# Fitting a Minibinder to a Bacterial Acyltransferase

## The starting design and how it sits

The target is a bacterial acyltransferase, one of the enzymes that move acyl groups from one molecule to another. The binder is a minibinder, a small protein of 67 residues built from four helices.

Target sequence: MRQVLKKIIVLWFKIRLGKYGRNSWLSPKGVYLYPKKIEIGNNVYIGHGATISCKSGLKIGDGVTIGPGLTIMGGDHNFHTVGKRLFEVETGGENLPVLIEDDVWIGAKTIILKGVVIGEGSVIGAGSVVTKKIPPYTICAGNPARKINPRFSDEDLKAHLKIVESRYEFDKIRVKEK

Starting binder sequence: MSEAEKIVLYALASANSEEARKKAKKLYRKLMKEQFGGASDEEIDKNFEEFLKYVLENADEVLKVLQ

Predicted complex (target, then binder):
């Protein structure tokens, strides 16, 4: 097949990104602005049609799978300048990076706003708009995305965290339930 | 033969041919502009130098892919 083309594409990203982990694949059919601010871990897949514009940075951990059409937008216009129309103000806003932790699955056509953290092991349903932090091991969907269910029962979560040697402790994830 | 395969063949030949190097560079620019939007010529040229180094340092593995 096109093993040569795939190798050239991977090399392109390895040179341009801030970090490109092993066994990762980003579709070239996407827009990746501020590539030196993009860091991806190992075993990451990003489907076609992504639009990533996050001047403040995007970090993706290991084992993350992202369906086609991901949109991550950073940068804002100042909405409060008196006497100027919005197109007349310089772009700006706070320095709010996006973090996608390990073992996250993001469904197709998801939009992620600046400053969002998607916690380890979480699943984001297709078509979601993620506006706030997503706790680890949580299934979320919608616009705005909201928790639907935990990914695991308590017993299964305890076992899973130990097996994968997660940085998260069960009690820290379930602290609200006490 | 695909454009990617031509680029690799010319990159391999560039060890002994400046003309092959020029052809590889030209095709590489074309491919990168087709595959990636928004890259400047300067970024592509810098990337091409790293690509060329990779191909020449890994020539045996690269040749297997072409076969």
């Amino acid at each position: 097949m096109r093993q040569v083309l795939k190798k050239i594409i991977v090399l392109w990203f390895k040179i341009r990104l801030g970090k490109y982990g092993r066994n990762s694949w980003l579709s070239p059919k996407g827009v990746y602005l501020y590539p030196k601010k993009i860091e991806i871990g190992n075993n990451v897949y990003i489907g076609h049609g992504a639009t990533i514009s996050c001047k403040s940075g995007l970090k993706i951990g290991d084992g993350v799978t992202i369906g086609p059409g991901l949109t991550i937008m950073g940068g804002d216009h100042n909405f409060h300048t008196v006497g100027k129309r919005l197109f007349e103000v310089e772009t700006g806003g706070e320095n709010l990076p996006v973090l996608i932790e390990d073992d996250v699955w993001i469904g197709a056509k998801t939009i992620i706003l600046k400053g969002v953290v998607i916690g380890e092991g979480s699943v984001i349903g297709a078509g979601s708009v993620v506006t706030k932090k997503i706790p680890p091991y949580t299934i979320c969907a919608g616009n705005p995305a909201r928790k639907i269910n935990p990914r695991f029962s308590d017993e299964d979560l305890k076992a899973h965290l130990k097996i994968v040697e997660s940085r998260y402790e069960f009690d820290k994830i379930r602290v609200k339930e006490k | 033969m695909s454009e990617a395969e031509k680029i690799v063949l010319y990159a391999l030949a560039s060890a002994n041919s400046e003309e092959a190097r020029k052809k590889a560079k030209k095709l590489y620019r074309k491919l990168m502009k087709e595959q990636f939007g928004g890259a400047s010529d300067e970024e592509i040229d810098k990337n091409f130098e790293e690509f060329l180094k990779y191909v020449l340092e890994n020539a045996d593995e690269v040749l297997k892919v072409l076969q």

Every structure here is a model, and whether a mutation helps, hurts or leaves binding alone is also judged by computation; nothing has been measured.

The binder sits mainly on a helical stretch near the target's start, from Q3 to R16. This surface is largely greasy, with positive charges at K7 and R16. The binder's A4 and V8 (helix 1) and L31 (helix 2) lie near target V4 and L5. Binder M32, A39, I44 and N47 gather around target W12, and binder F36, in a loop, reaches target I9, W12, F13 and P28. On helix 3, binder F51 and Y54 cover target L11, while E43 forms a salt bridge with target R16. Binder V65, on helix 4, covers target Q3, V4 and K7.

This design is the first "current lead". Each candidate changes the lead of the moment and replaces it only if predicted to bind better.

## Candidate 1: L66I

With L66I in place, the binder is predicted to match the current lead, which stays unchanged. Binder L66, on helix 4, only grazes target V4, and I66 does the same. The two side chains are equally greasy and similar in size, which probably explains the tie.

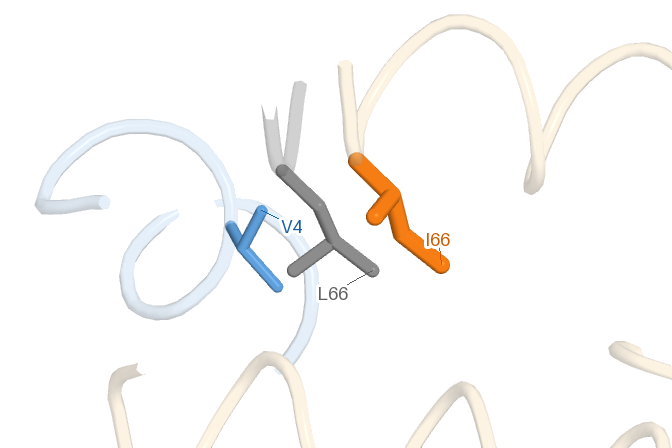
L66I beside target V4: old side chain gray, new one orange, target residue blue. Dashes in these pictures mark polar contacts in a single prediction; the text counts only contacts that most of the models share.

## Candidate 2: E43D

The E43D variant is predicted to engage the target about as strongly as the current lead does, so the lead stands. E43, on helix 3, forms a salt bridge with target R16; D43 keeps the negative charge but is shorter, and makes only slight contact. Binder Q35 gains contact with target P28, which may offset the loss.

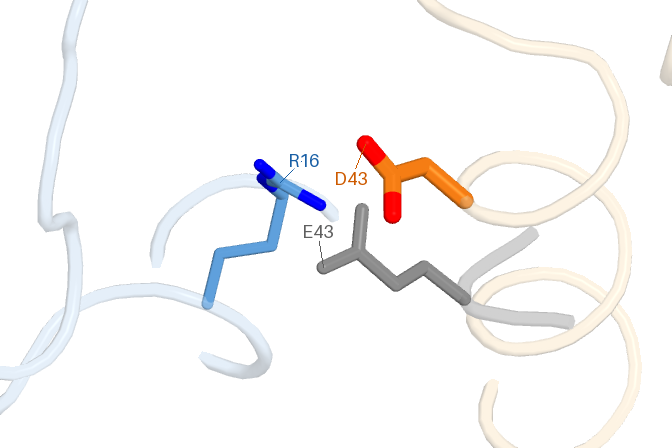
E43D beside target R16.

## Candidate 3: S2E

Following S2E, predicted binding is essentially unaltered, and the lead is kept. S2, in the loop before helix 1, has no lasting contact with the target. The longer E2 reaches target M1, but a contact at the rim of the interface may simply add little.

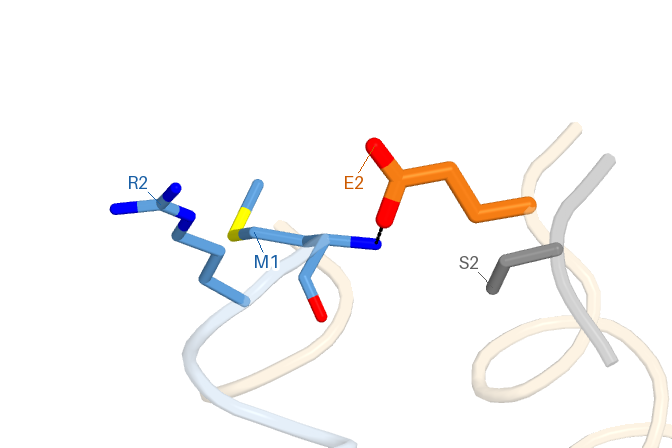
S2E near target M1 and R2.

## Candidate 4: V8I + Q35I + E50D

Honestly, the V8I + Q35I + E50D mutant looks like a wash in the predictions, and none of it is carried forward. On helix 1, residue 8 shifts from target V4 to target I8. On helix 2, Q35 only brushes the target, whereas I35 settles against target L5, I9 and P28. On helix 3, D50 still touches target I15, as E50 did. Meanwhile F36 loses I9, A39 loses W12 and F51 loses I8, so gains and losses plausibly cancel.

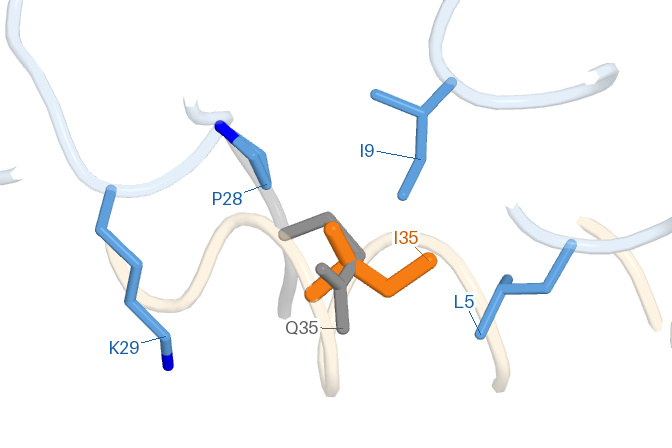
Q35I near target L5, I9, P28 and K29.

## Candidate 5: L31F

Once L31F is introduced, the predicted interaction weakens, and the lead stays put. L31, on helix 2, nestles against target L5. For F31 the model offers no placement worth trusting, so its contacts can't be read. The bulkier ring may be hard to fit here.

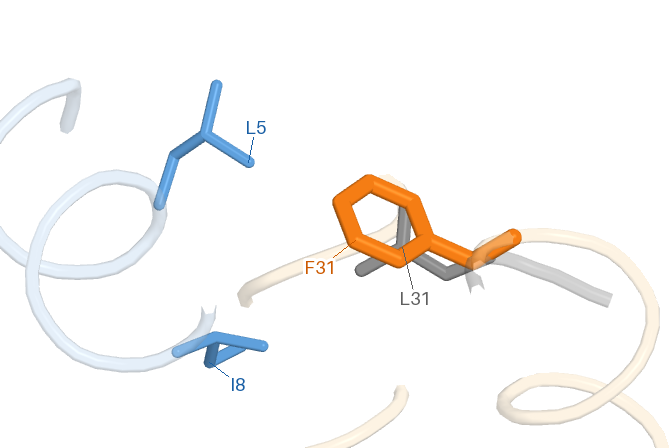
L31F near target L5 and I8.

## Candidate 6: F36Y + E50F + F51A

With F36Y + E50F + F51A in place, the binder is predicted to underperform the current lead, which remains. F36 touches target I9, W12, F13 and P28; E50 touches I15; F51 covers I8 and L11. The variant's own pose is too uncertain to interpret. F51A removes a large greasy side chain, a likely cost, but the three mutations can't be separated here.

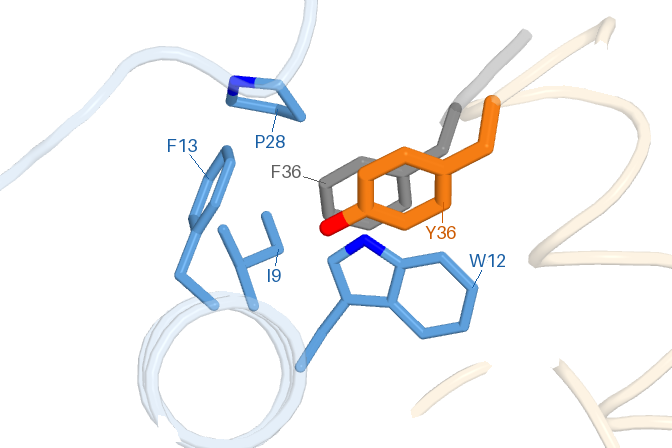
F36Y near target I9, W12, F13 and P28, with the variant laid onto the earlier design's pose.

## Candidate 7: Y28K

The Y28K variant is predicted to engage the target less strongly than the current lead does, so the lead holds. Y28, on helix 2, makes light contact with target I8 and W12. K28 has no reliable modelled position. Trading an aromatic ring for a charged chain beside greasy residues is a reasonable suspect.

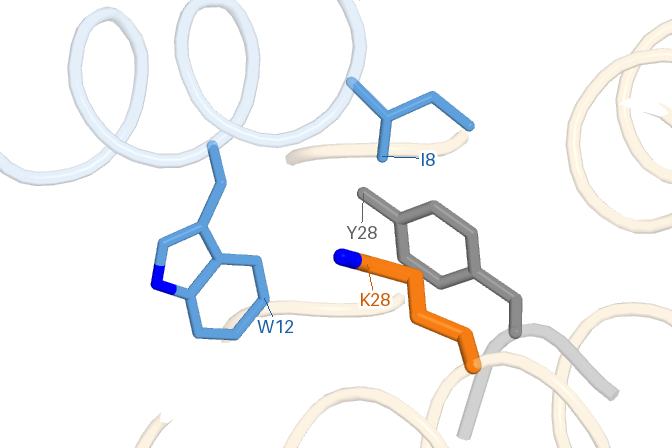
Y28K near target I8 and W12.

## Candidate 8: V8M

Following V8M, predicted binding is enhanced, and this variant becomes the current lead. V8, on helix 1, rests on target V4; the longer M8 rests on target I8 instead. Binder I7 also gains contact with I8, and binder Y28 now sits firmly against W12. The extra length of a greasy side chain probably helps cover this surface.

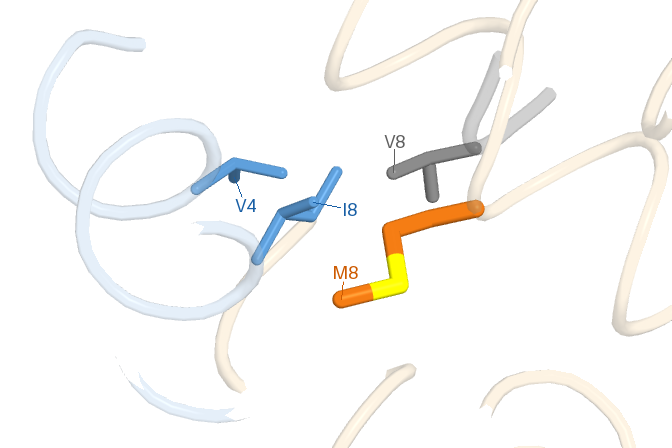
V8M near target V4 and I8.

## Candidate 9: A4L + Q35E + L66K

Honestly, the A4L + Q35E + L66K mutant looks like a large step backward in the predictions, and the V8M lead is retained. In that lead, A4 sits against target V4 and L5, Q35 against L5, and L66 lightly against V4. No dependable pose emerges for the variant. Two mutations place charge beside greasy residues and the third adds bulk; any of them could be to blame.

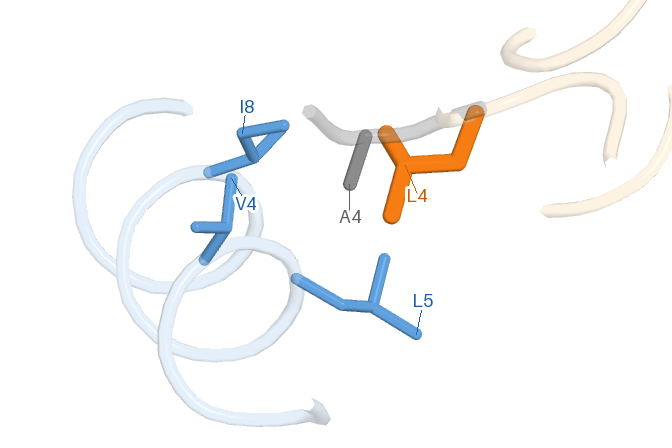
A4L near target V4, L5 and I8.

## Candidate 10: N47A

Once N47A is introduced, the predicted interaction weakens, and the lead keeps N47. Residue 47, on helix 3, contacts target W12 and I15 both before and after. The differences lie elsewhere: M8 loses I8, Y28 loses W12 and Q35 loses L5, while M32 gains I8. These losses may account for the drop, though the contacts don't show why this mutation would cause them.

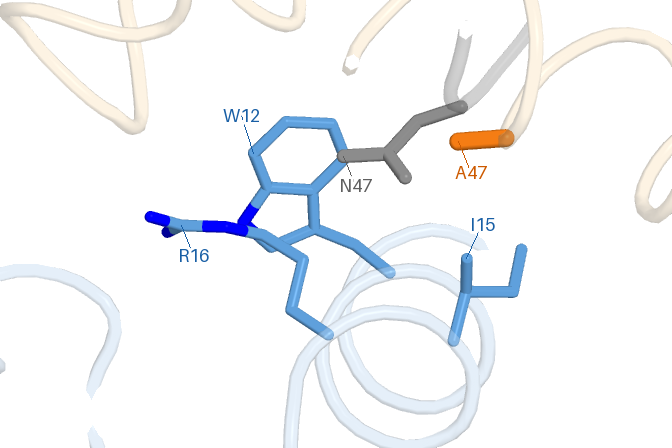
N47A near target W12, I15 and R16.

## Candidate 11: F36Y

With F36Y in place, the binder is predicted to underperform the current lead by a wide margin, so F36 stays. F36 is surrounded by target I9, W12, F13 and P28, and Y36 gets no credible placement. Tyrosine differs from phenylalanine by one hydroxyl, so the added polarity in a greasy pocket is the likely problem.

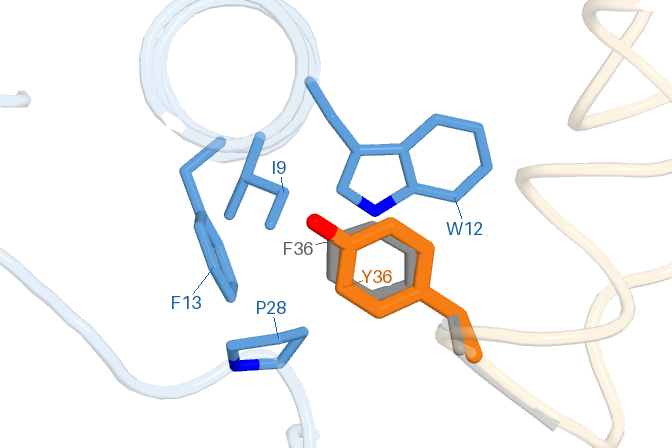
F36Y near target I9, W12, F13 and P28, with the variant laid onto the earlier design's pose.

## Candidate 12: Q35Y + N47A + E50K

The Q35Y + N47A + E50K variant is predicted to engage the target far more strongly than the current lead does, and all three mutations are carried forward alongside V8M. Y35 keeps target L5 and adds P28; A47 keeps W12 but loses I15; K50 still touches I15. Elsewhere M8 gains K7 and V65 gains Q3, while Y28 loses W12 and F36 loses I9. Tyrosine's larger, aromatic surface may contribute. Since N47A alone was predicted to hurt, the gain probably depends on its partners, but their shares are unknown.

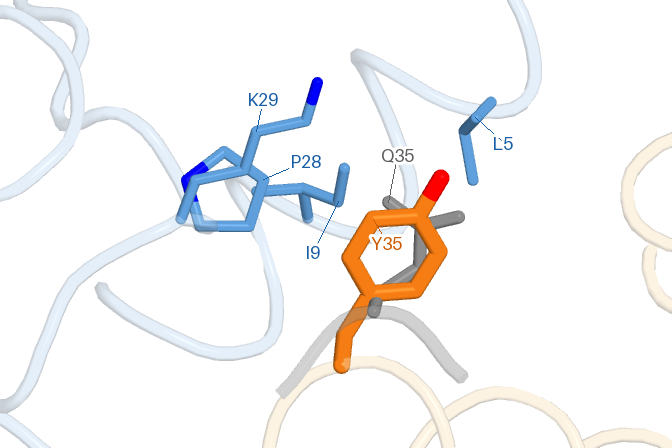
Q35Y near target L5, I9, P28 and K29.

## Candidate 13: M32Q

Following M32Q, predicted binding is sharply reduced, and the lead keeps M32. M32, on helix 2, lies against target W12; Q32 can't be placed with confidence. Glutamine is similar in length but polar, which likely suits the tryptophan's greasy surroundings poorly.

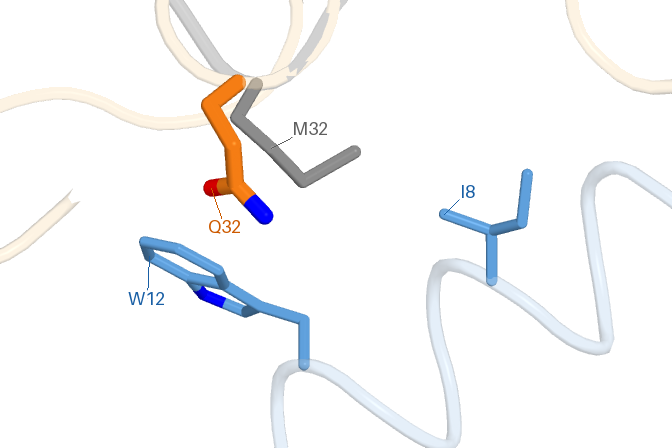
M32Q near target I8 and W12, with the variant laid onto the earlier design's pose.

## Candidate 14: G38I

Honestly, the G38I mutant looks like an improvement in the predictions, and it becomes the current lead. G38, in the loop after helix 2, has no side chain and no steady contact with the target. I38 covers target V31 and L33, so the likely benefit is new greasy contact where there was none.

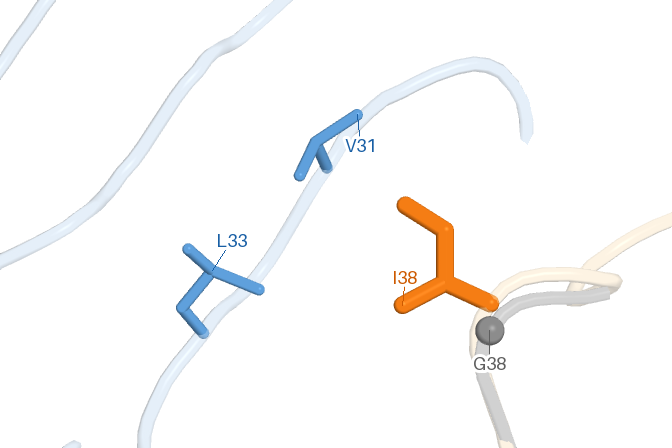
G38I near target V31 and L33.

## Candidate 15: A4L

Once A4L is introduced, the predicted interaction weakens greatly, and the lead keeps A4. A4 fits against target V4 and L5, while L4 has no trustworthy pose. Leucine is just as greasy, so its size is the likelier fault.

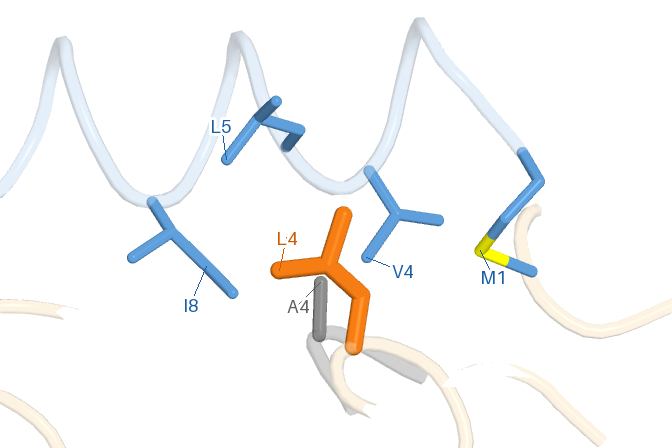
A4L near target M1, V4, L5 and I8.

## The final design

The best design overall is the G38I variant, which carries V8M, Q35Y, N47A, E50K and G38I. It is predicted to bind far more strongly than the starting design.

Final binder sequence: MSEAEKIMLYALASANSEEARKKAKKLYRKLMKEYFGIASDEEIDKAFEKFLKYVLENADEVLKVLQ

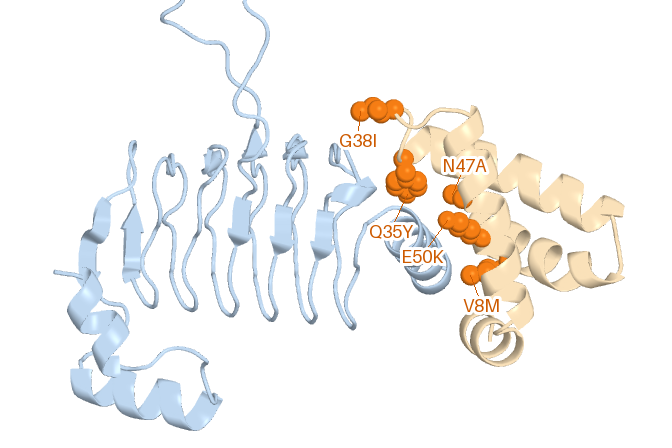
The whole final complex, target pale blue and binder pale orange, with side chains that differ from the start as orange spheres.

## What this target wants from a binder

The predictions favor a greasy, closely fitted surface along the target's first helical stretch. Around target W12, F13 and P28, position 36 wants phenylalanine: tyrosine fails there even alone. Position 32 wants a nonpolar chain against W12, and position 28 appears to prefer tyrosine to lysine.

Near target V4 and L5, size matters. Position 4 should stay small, and position 31 favors leucine over phenylalanine. Position 8 has room for a long, flexible methionine, and position 38 rewards isoleucine facing target V31 and L33.

Other lessons are less certain. Tyrosine at 35 and lysine at 50 belong to a strongly favored combination, but neither was tested alone. Alanine at 47 is acceptable in that company, yet unfavorable by itself in an earlier lead. K50 also lies near target K36, a like charge, so its role remains unclear.

Acidic residues suit the target's positive charges: in the final model, E43 pairs with R16 and E61 with K7. Shortening E43 to aspartate made little predicted difference, as did gentle changes at the edge, at positions 2 and 66. Above all, avoid polar swaps at 32 and 36, and added bulk at 4.